User: The target is the putative Se/S carrier protein-like domain-containing protein from Brachyspira.

Target sequence: MTKSFCYLKTPRDLIKAEKILSDAGIEVIVRPAPEPIFGVCNMAIDIKDNDKVYIVSLLEAAGLVVLIKDSE

Starting nanobody, numbered sequentially along the chain: EVQLLESGGGEVQPGGSLRLSCAASGFILSRNFMSWYRQAPGKQREWVSTIISPSNTKYAESVKGRFTISRDNAKNTLYLQMSSLRAEDTAVYYCAKIFELIVSTNNVDIEPNYWGQGTLVTVKP

Structure prediction before any mutation:
């Protein structure tokens, strides 16, 4: 099963994203990025398949730059 | 196994319309980001459109207002409705599954990991 991760550009953006997702009732699990990605924070948010599309919509609406990457 | 199969291409007069289809198997299309690309003869493959959700769709400037990306979740099928077609739209059109997506207010950066075989659209001069 494909695993997906959500990345933000900076730790400040990650903290903001955590709050937005928590306020929307989305489970937030932050862990070290499974691989380095240039231009984003070295921590990532675990994404459930069912939440992936909703998460992008929430964070984009907040003016955040969002990177979603499937692990496989 | 992920598979993508495009169809609906053909010849059309300028100003005409076509609907392209992309039947997906091996994954749930509605839980993923999907794009259309095209490649004209002698040119690099270029991005056309991405669907993030039914209410969040992105288009290349050259096709805005003329092309609409959509999907049918029950059929696990992606569509590209093309209208007001021009000679410059002549290309092989590819459906793509996205594994890396960067979204900002006005920009989308996309990395596909699976491609279909393509379907040819020819707009007569």
């Amino acid at each position: 099963m494909t695993k997906s991760f959500c990345y933000l550009k900076t730790p400040r953006d990650l903290i903001k994203a955590e709050k937005i997702l928590s306020d929307a009732g989305i489970e937030v699990i932050v862990r070290p990025a499974p691989e380095p990605i240039f231009g984003v924070c070295n921590m990532a948010i675990d994404i459930k398949d069912n939440d992936k599309v909703y998460i992008v919509s929430l964070l984009e609406a907040a003016g955040l730059v969002v990177l979603i990457k499937d692990s496989e | 196994e992920v598979q993508l199969l495009e169809s609906g291409g053909g010849e059309v007069q300028p100003g005409g319309s076509l609907r392209l289809s992309c039947a997906a198997s091996g994954f749930i299309l509605s839980r993923n980001f999907m794009s259309w690309y095209r490649q004209a003869p002698g040119k690099q493959r270029e991005w056309v459109s991405t669907i993030i959700s039914p209410s969040n769709t992105k288009y290349a400037e050259s096709v805005k207002g003329r092309f609409t990306i959509s999907r049918d979740n029950a059929k696990n099928t992606l569509y590209l409705q093309m209208s007001s077609l021009r000679a410059e739209d002549t290309a092989v059109y590819y459906c793509a599954k996205i594994f890396e997506l960067i979204v900002s207010t006005n920009n989308v950066d996309i990395e596909p990991n699976y491609w279909g075989q393509g379907t040819l659209v020819t707009v007569k001069p």

Expert: All structures and binding outcomes here are predictions from models of the complex, not measurements.

User: What does N32V do in the binder's CDR1, where Asn32 hydrogen-bonds to target Lys52?

Expert: It is predicted to weaken binding, so the starting design remains the reference. The variant cannot be placed reliably on the target, leaving its contacts unknown. Valine has no polar side-chain group, so losing the hydrogen bond is a plausible cause.

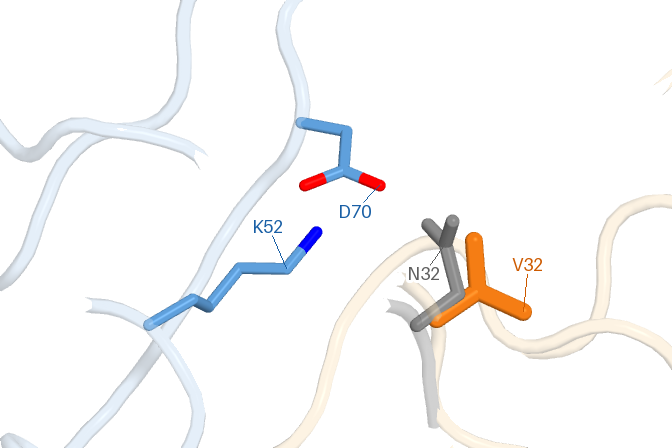
N32V beside target Lys52 and Asp70, with the old side chain gray, the new one orange and target residues blue. Each close-up shows one of several predicted models, with close polar atoms joined by dashes; the text follows the consensus of the predictions, so the two can differ.

User: And R31N? Binder Arg31 rests against target Asp49 and hydrogen-bonds to target Asn50.

Expert: This variant ranks better and becomes the reference. Asn31 lies against both residues and hydrogen-bonds to Asp49, while binder Leu101 gains contact with target Val56. The short amide probably meets Asp49 at a more suitable distance than the long arginine, despite giving up a complementary charge.

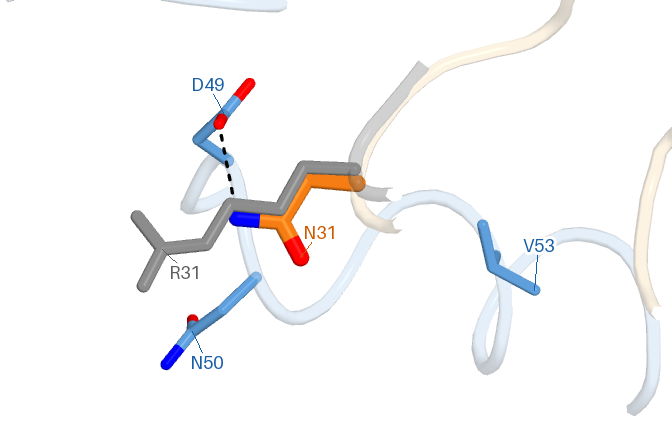
R31N with target Asp49, Asn50 and Val53.

User: What if N31Q lengthens the amide that now bonds to target Asp49?

Expert: Predicted binding weakens, and Asn31 stays. Gln31 still touches target Asp49 and Asn50, but the hydrogen bond goes, as does binder Leu101's contact with target Val56. The extra methylene likely carries the amide out of position.

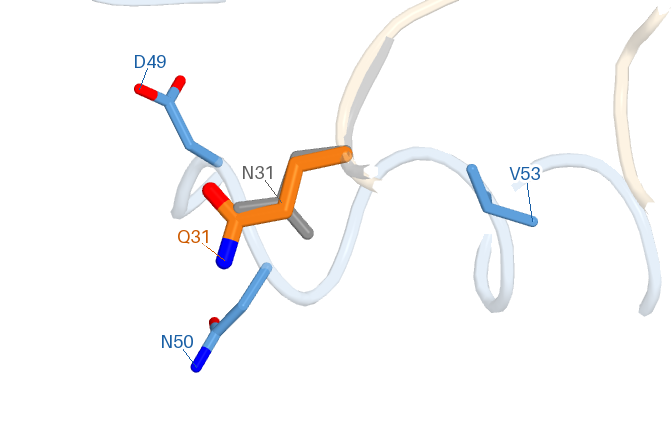
N31Q with target Asp49, Asn50 and Val53.

User: How about K58R and E100F together? In the reference, Lys58 in CDR2 only grazes target Glu60, and Glu100 in CDR3 lies against target Lys69.

Expert: The pair is predicted to strengthen binding, and both edits are carried forward. Arg58 forms a salt bridge with Glu60, and Phe100 covers target Leu67 as well as Lys69, although binder Leu101 and Val103 lose their respective contacts with target Val56 and Glu60. Arginine's reach and phenylalanine's nonpolar surface could each help, but their contributions cannot be separated.

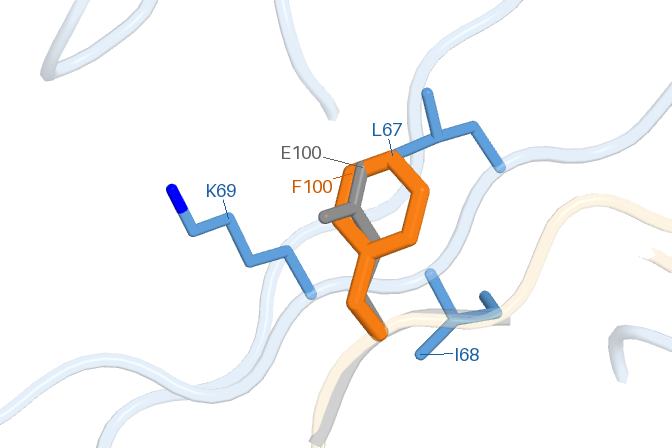
E100F with target Leu67, Ile68 and Lys69.

User: Binder Ser30 in CDR1 just brushes target Val53. What happens with S30G?

Expert: The ranking is about the same, so Ser30 is retained. Glycine has the same marginal contact, suggesting that the serine hydroxyl contributes little.

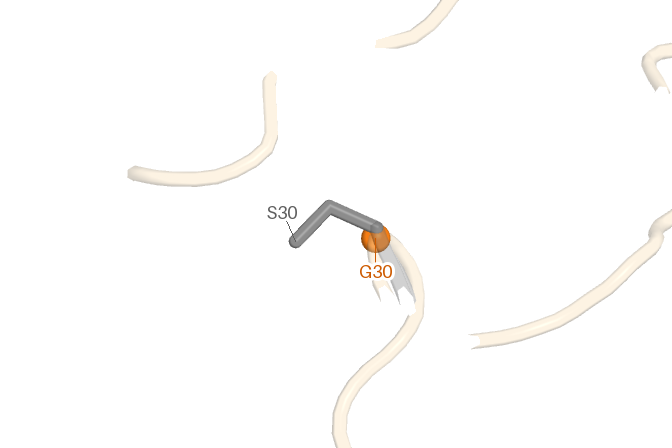
S30G, with no target residue near enough to be drawn.

User: What about I52F in CDR2, where Ile52 lightly touches target Val53 and Val56?

Expert: It ranks worse and is dropped. Phe52 only skims Val53. Binder Phe33 loses contact with target Ile68, while binder Leu101 picks up that residue and Val103 reaches target Glu60. The bulky ring may disturb the packing around Phe33 without adding a useful contact of its own.

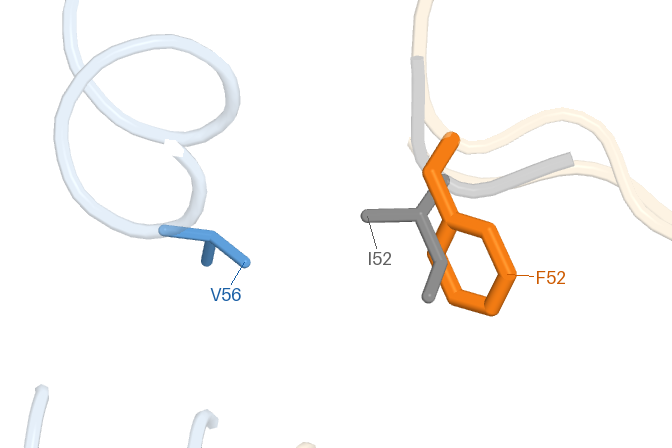
I52F with target Val56.

User: Phe99 in CDR3 lies against target Lys69 and shares a backbone hydrogen bond with target Asp70. How does F99R fare?

Expert: The edit is predicted to weaken binding, so Phe99 stays. Arg99 keeps the backbone bond and rests against Asp70, but its positive charge sits close to Lys69. Repulsion probably outweighs the contacts that binder Val103 gains with target Val56 and Glu60. A neutral ring can lie along lysine's carbon chain without that penalty.

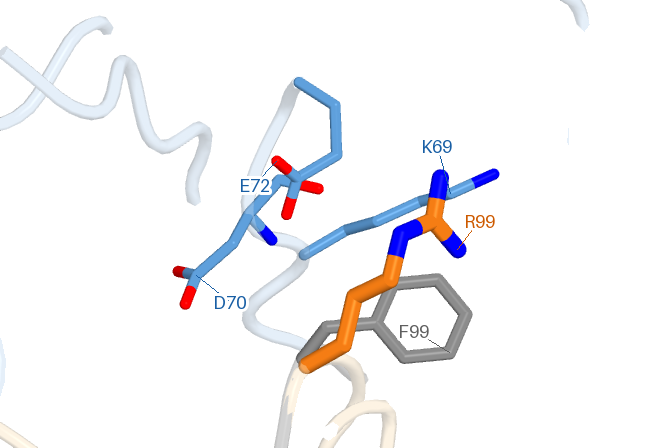
F99R with target Lys69, Asp70 and Glu72.

User: And S53I in CDR2? Binder Ser53 hardly reaches target Val53.

Expert: This ranks worse than the reference and is set aside. Ile53 settles against target Ser57, and binder Val103 gains contact with target Glu60. These added contacts do not explain the decline.

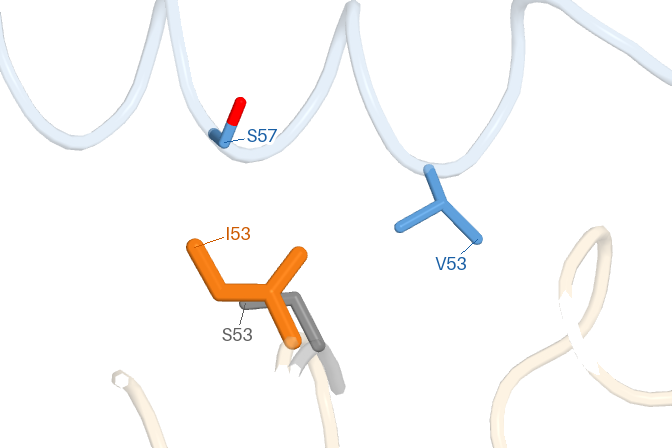
S53I with target Val53 and Ser57.

User: What does N31H do, given that binder Asn31 touches target Asp49 and Asn50 and hydrogen-bonds to the former?

Expert: Predicted binding is essentially unchanged, and the reference keeps Asn31. His31 reproduces both contacts and the hydrogen bond. Alongside the arginine and glutamine results, this suggests that bonding to Asp49 matters more than which side chain supplies the bond.

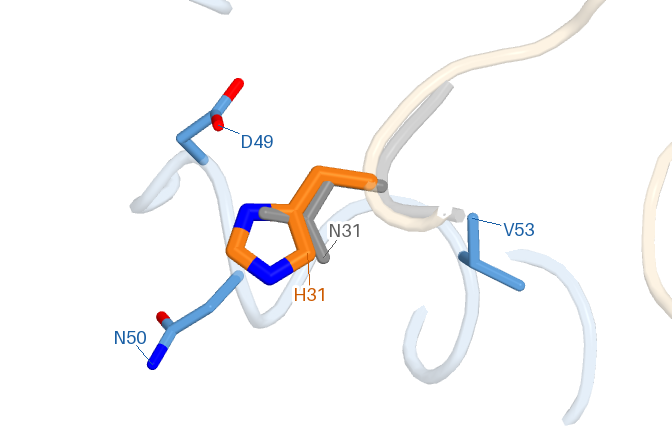
N31H with target Asp49, Asn50 and Val53.

User: Binder Phe100 covers target Leu67 and Lys69. What follows from F100M?

Expert: The two rank about equally, so Phe100 remains. Met100 contacts the same pair, which implies that a flexible nonpolar chain can serve as well as an aromatic ring here.

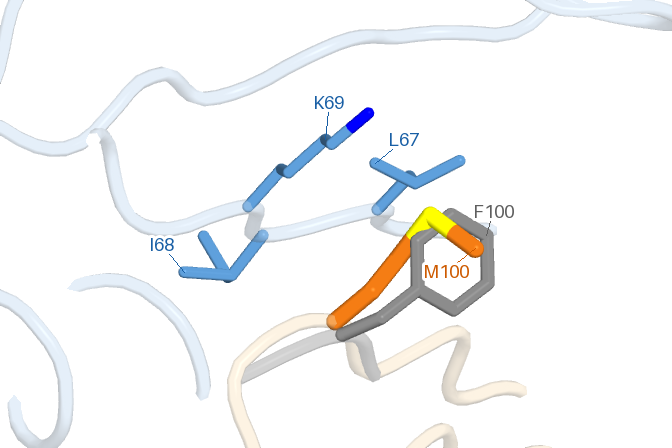
F100M with target Leu67, Ile68 and Lys69.

User: How about F33V in CDR1? Phe33 sits against target Lys52, Val53, Val56 and Ile68.

Expert: This variant ranks far worse, and Phe33 is kept. Val33 makes no lasting contact with the target. Binder Leu101 gains target Ile68, and binder Val103 gains target Val56 and Glu60, but these do not compensate. Valine is hydrophobic too, yet appears much too short to span the target's helix and strand as the ring does.

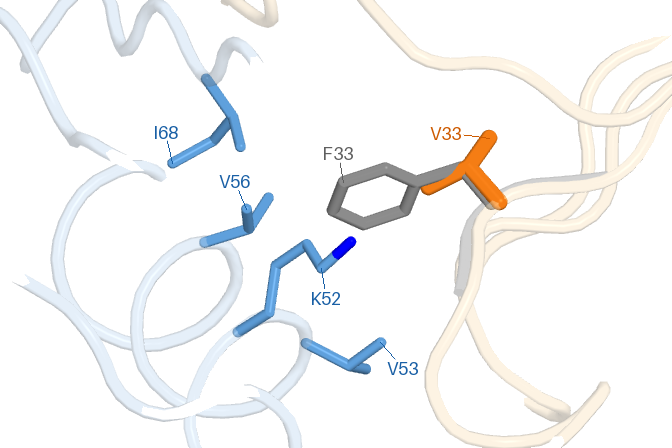
F33V with target Lys52, Val53, Val56 and Ile68.

User: What if S53N replaces binder Ser53, with its faint contact to target Val53?

Expert: There is no appreciable change in rank, so serine stays. Asn53 adds a hydrogen bond to target Ser57. That bond may merely replace ones both groups would make with water, giving little net benefit.

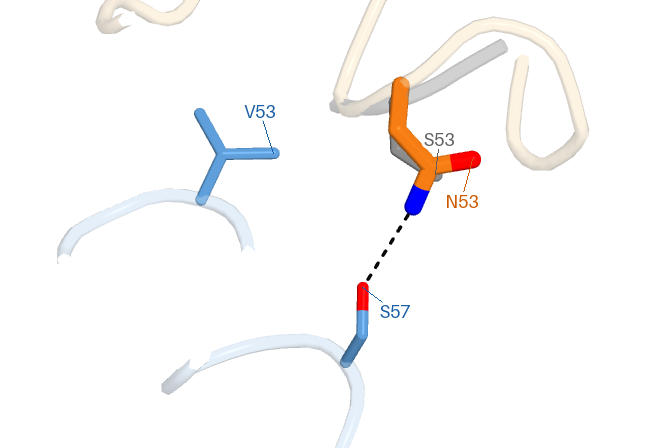
S53N with target Val53 and Ser57.

User: And N31Y with N56Y? Binder Asn31 hydrogen-bonds to target Asp49, and Asn56 in CDR2 to target Glu60.

Expert: Together they are predicted to weaken binding, and neither is adopted. Tyr31 touches target Asp49 and Asn50 without the hydrogen bond, Tyr56 scarcely reaches Glu60, and binder Arg58 loses its salt bridge. Binder Leu101 and Val103 gain contact with target Val56, and Val103 also with Glu60. The lost polar interactions likely cost more than this packing returns, though neither edit can be blamed alone.

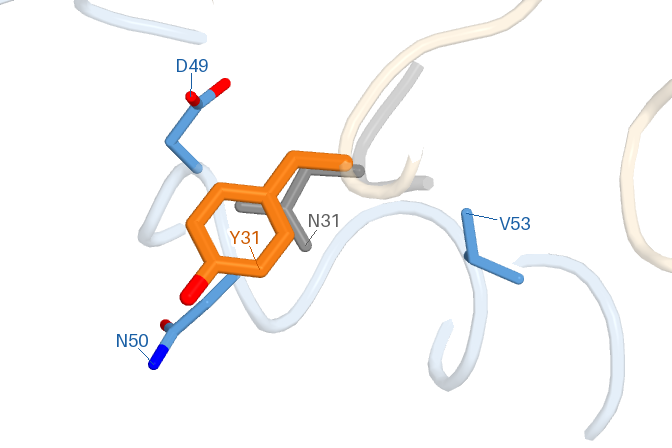
N31Y with target Asp49, Asn50 and Val53.

User: F100Y adds a hydroxyl to the binder ring lying on target Leu67 and Lys69. What is the effect?

Expert: It ranks roughly level with the reference, which keeps Phe100. Tyr100 touches the same residues. As with methionine, having enough side-chain surface to cover them seems to be what counts.

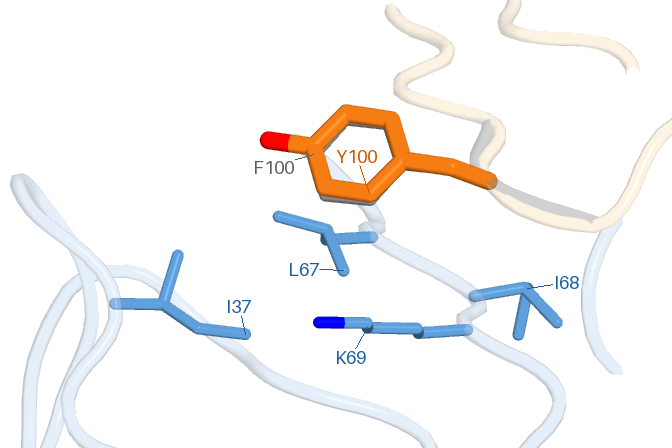
F100Y with target Ile37, Leu67, Ile68 and Lys69.

User: What about N32S, at the binder asparagine that hydrogen-bonds to target Lys52?

Expert: Weaker binding is predicted, so Asn32 stays. Ser32 makes only glancing contact with target Lys52 and Val53. Serine is polar but probably too short to keep the bond, and the valine result also fits a need for that interaction.

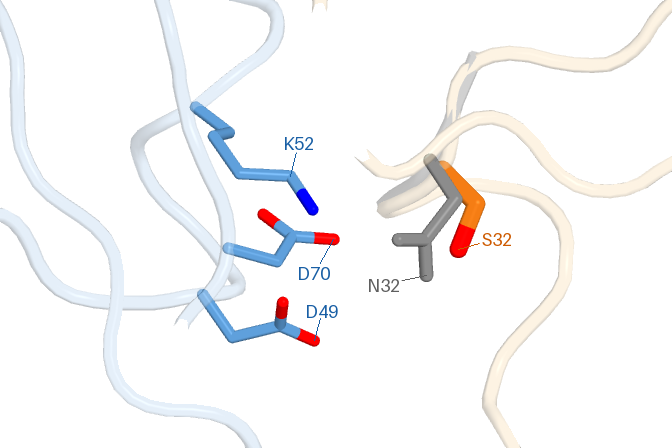
N32S with target Asp49, Lys52 and Asp70.

User: Ile102 in CDR3 rests on target Leu67. How does I102L compare?

Expert: It ranks better and becomes the reference. Leu102 still contacts Leu67, and neighboring binder Val103 regains contact with target Glu60. Moving the side-chain branch away from the backbone may let this stretch fit more comfortably. The Val103 contact also appears in variants that rank worse, so it is not a sufficient explanation.

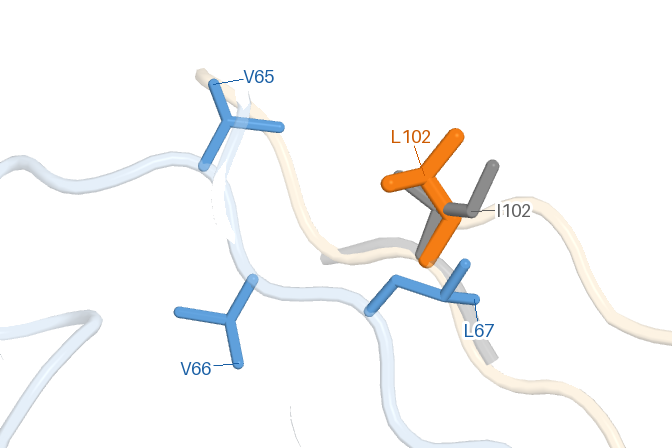
I102L with target Val65, Val66 and Leu67.

User: Which design is best overall?

Expert: The one carrying R31N, K58R, E100F and I102L. It ranks far better than the starting nanobody, and its interface is predicted with confidence.

Final sequence: EVQLLESGGGEVQPGGSLRLSCAASGFILSNNFMSWYRQAPGKQREWVSTIISPSNTRYAESVKGRFTISRDNAKNTLYLQMSSLRAEDTAVYYCAKIFFLLVSTNNVDIEPNYWGQGTLVTVKP

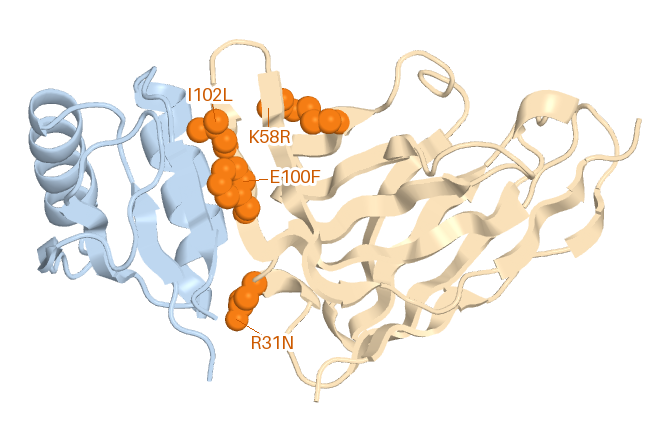
The final complex, with the target pale blue, the binder pale orange and side chains that differ from the start as orange spheres.

User: What does this target want from a binder?

Expert: The predictions favor a CDR3 that runs along the target's strand, with backbone hydrogen bonds from binder Phe99, Leu101 and Val103 to target Asp70, Ile68 and Val66, respectively. Largely nonpolar side chains cover target Leu67 and Lys69: phenylalanine at binder position 99, phenylalanine, methionine or tyrosine at 100, and leucine in preference to isoleucine at 102. The large ring of binder Phe33 appears to be the anchor between the target's helix and strand.

Around this core, the models prefer polar groups with suitable reach. On the binder, that means asparagine or histidine at 31 for target Asp49, and asparagine at 32 for target Lys52. The best design also pairs binder Asn56 and Arg58 with target Glu60, though neither position is varied alone. Its Lys97 forms a salt bridge with target Asp70, its Ser104 touches target Val65 and its Asn113 hydrogen-bonds to target Glu72, but no variant tests these.

In the binder, the predictions argue against shrinking Phe33, putting a positive charge at 99 beside target Lys69, introducing phenylalanine at 52 or isoleucine at 53, and giving up the hydrogen bonds at 31 and 32.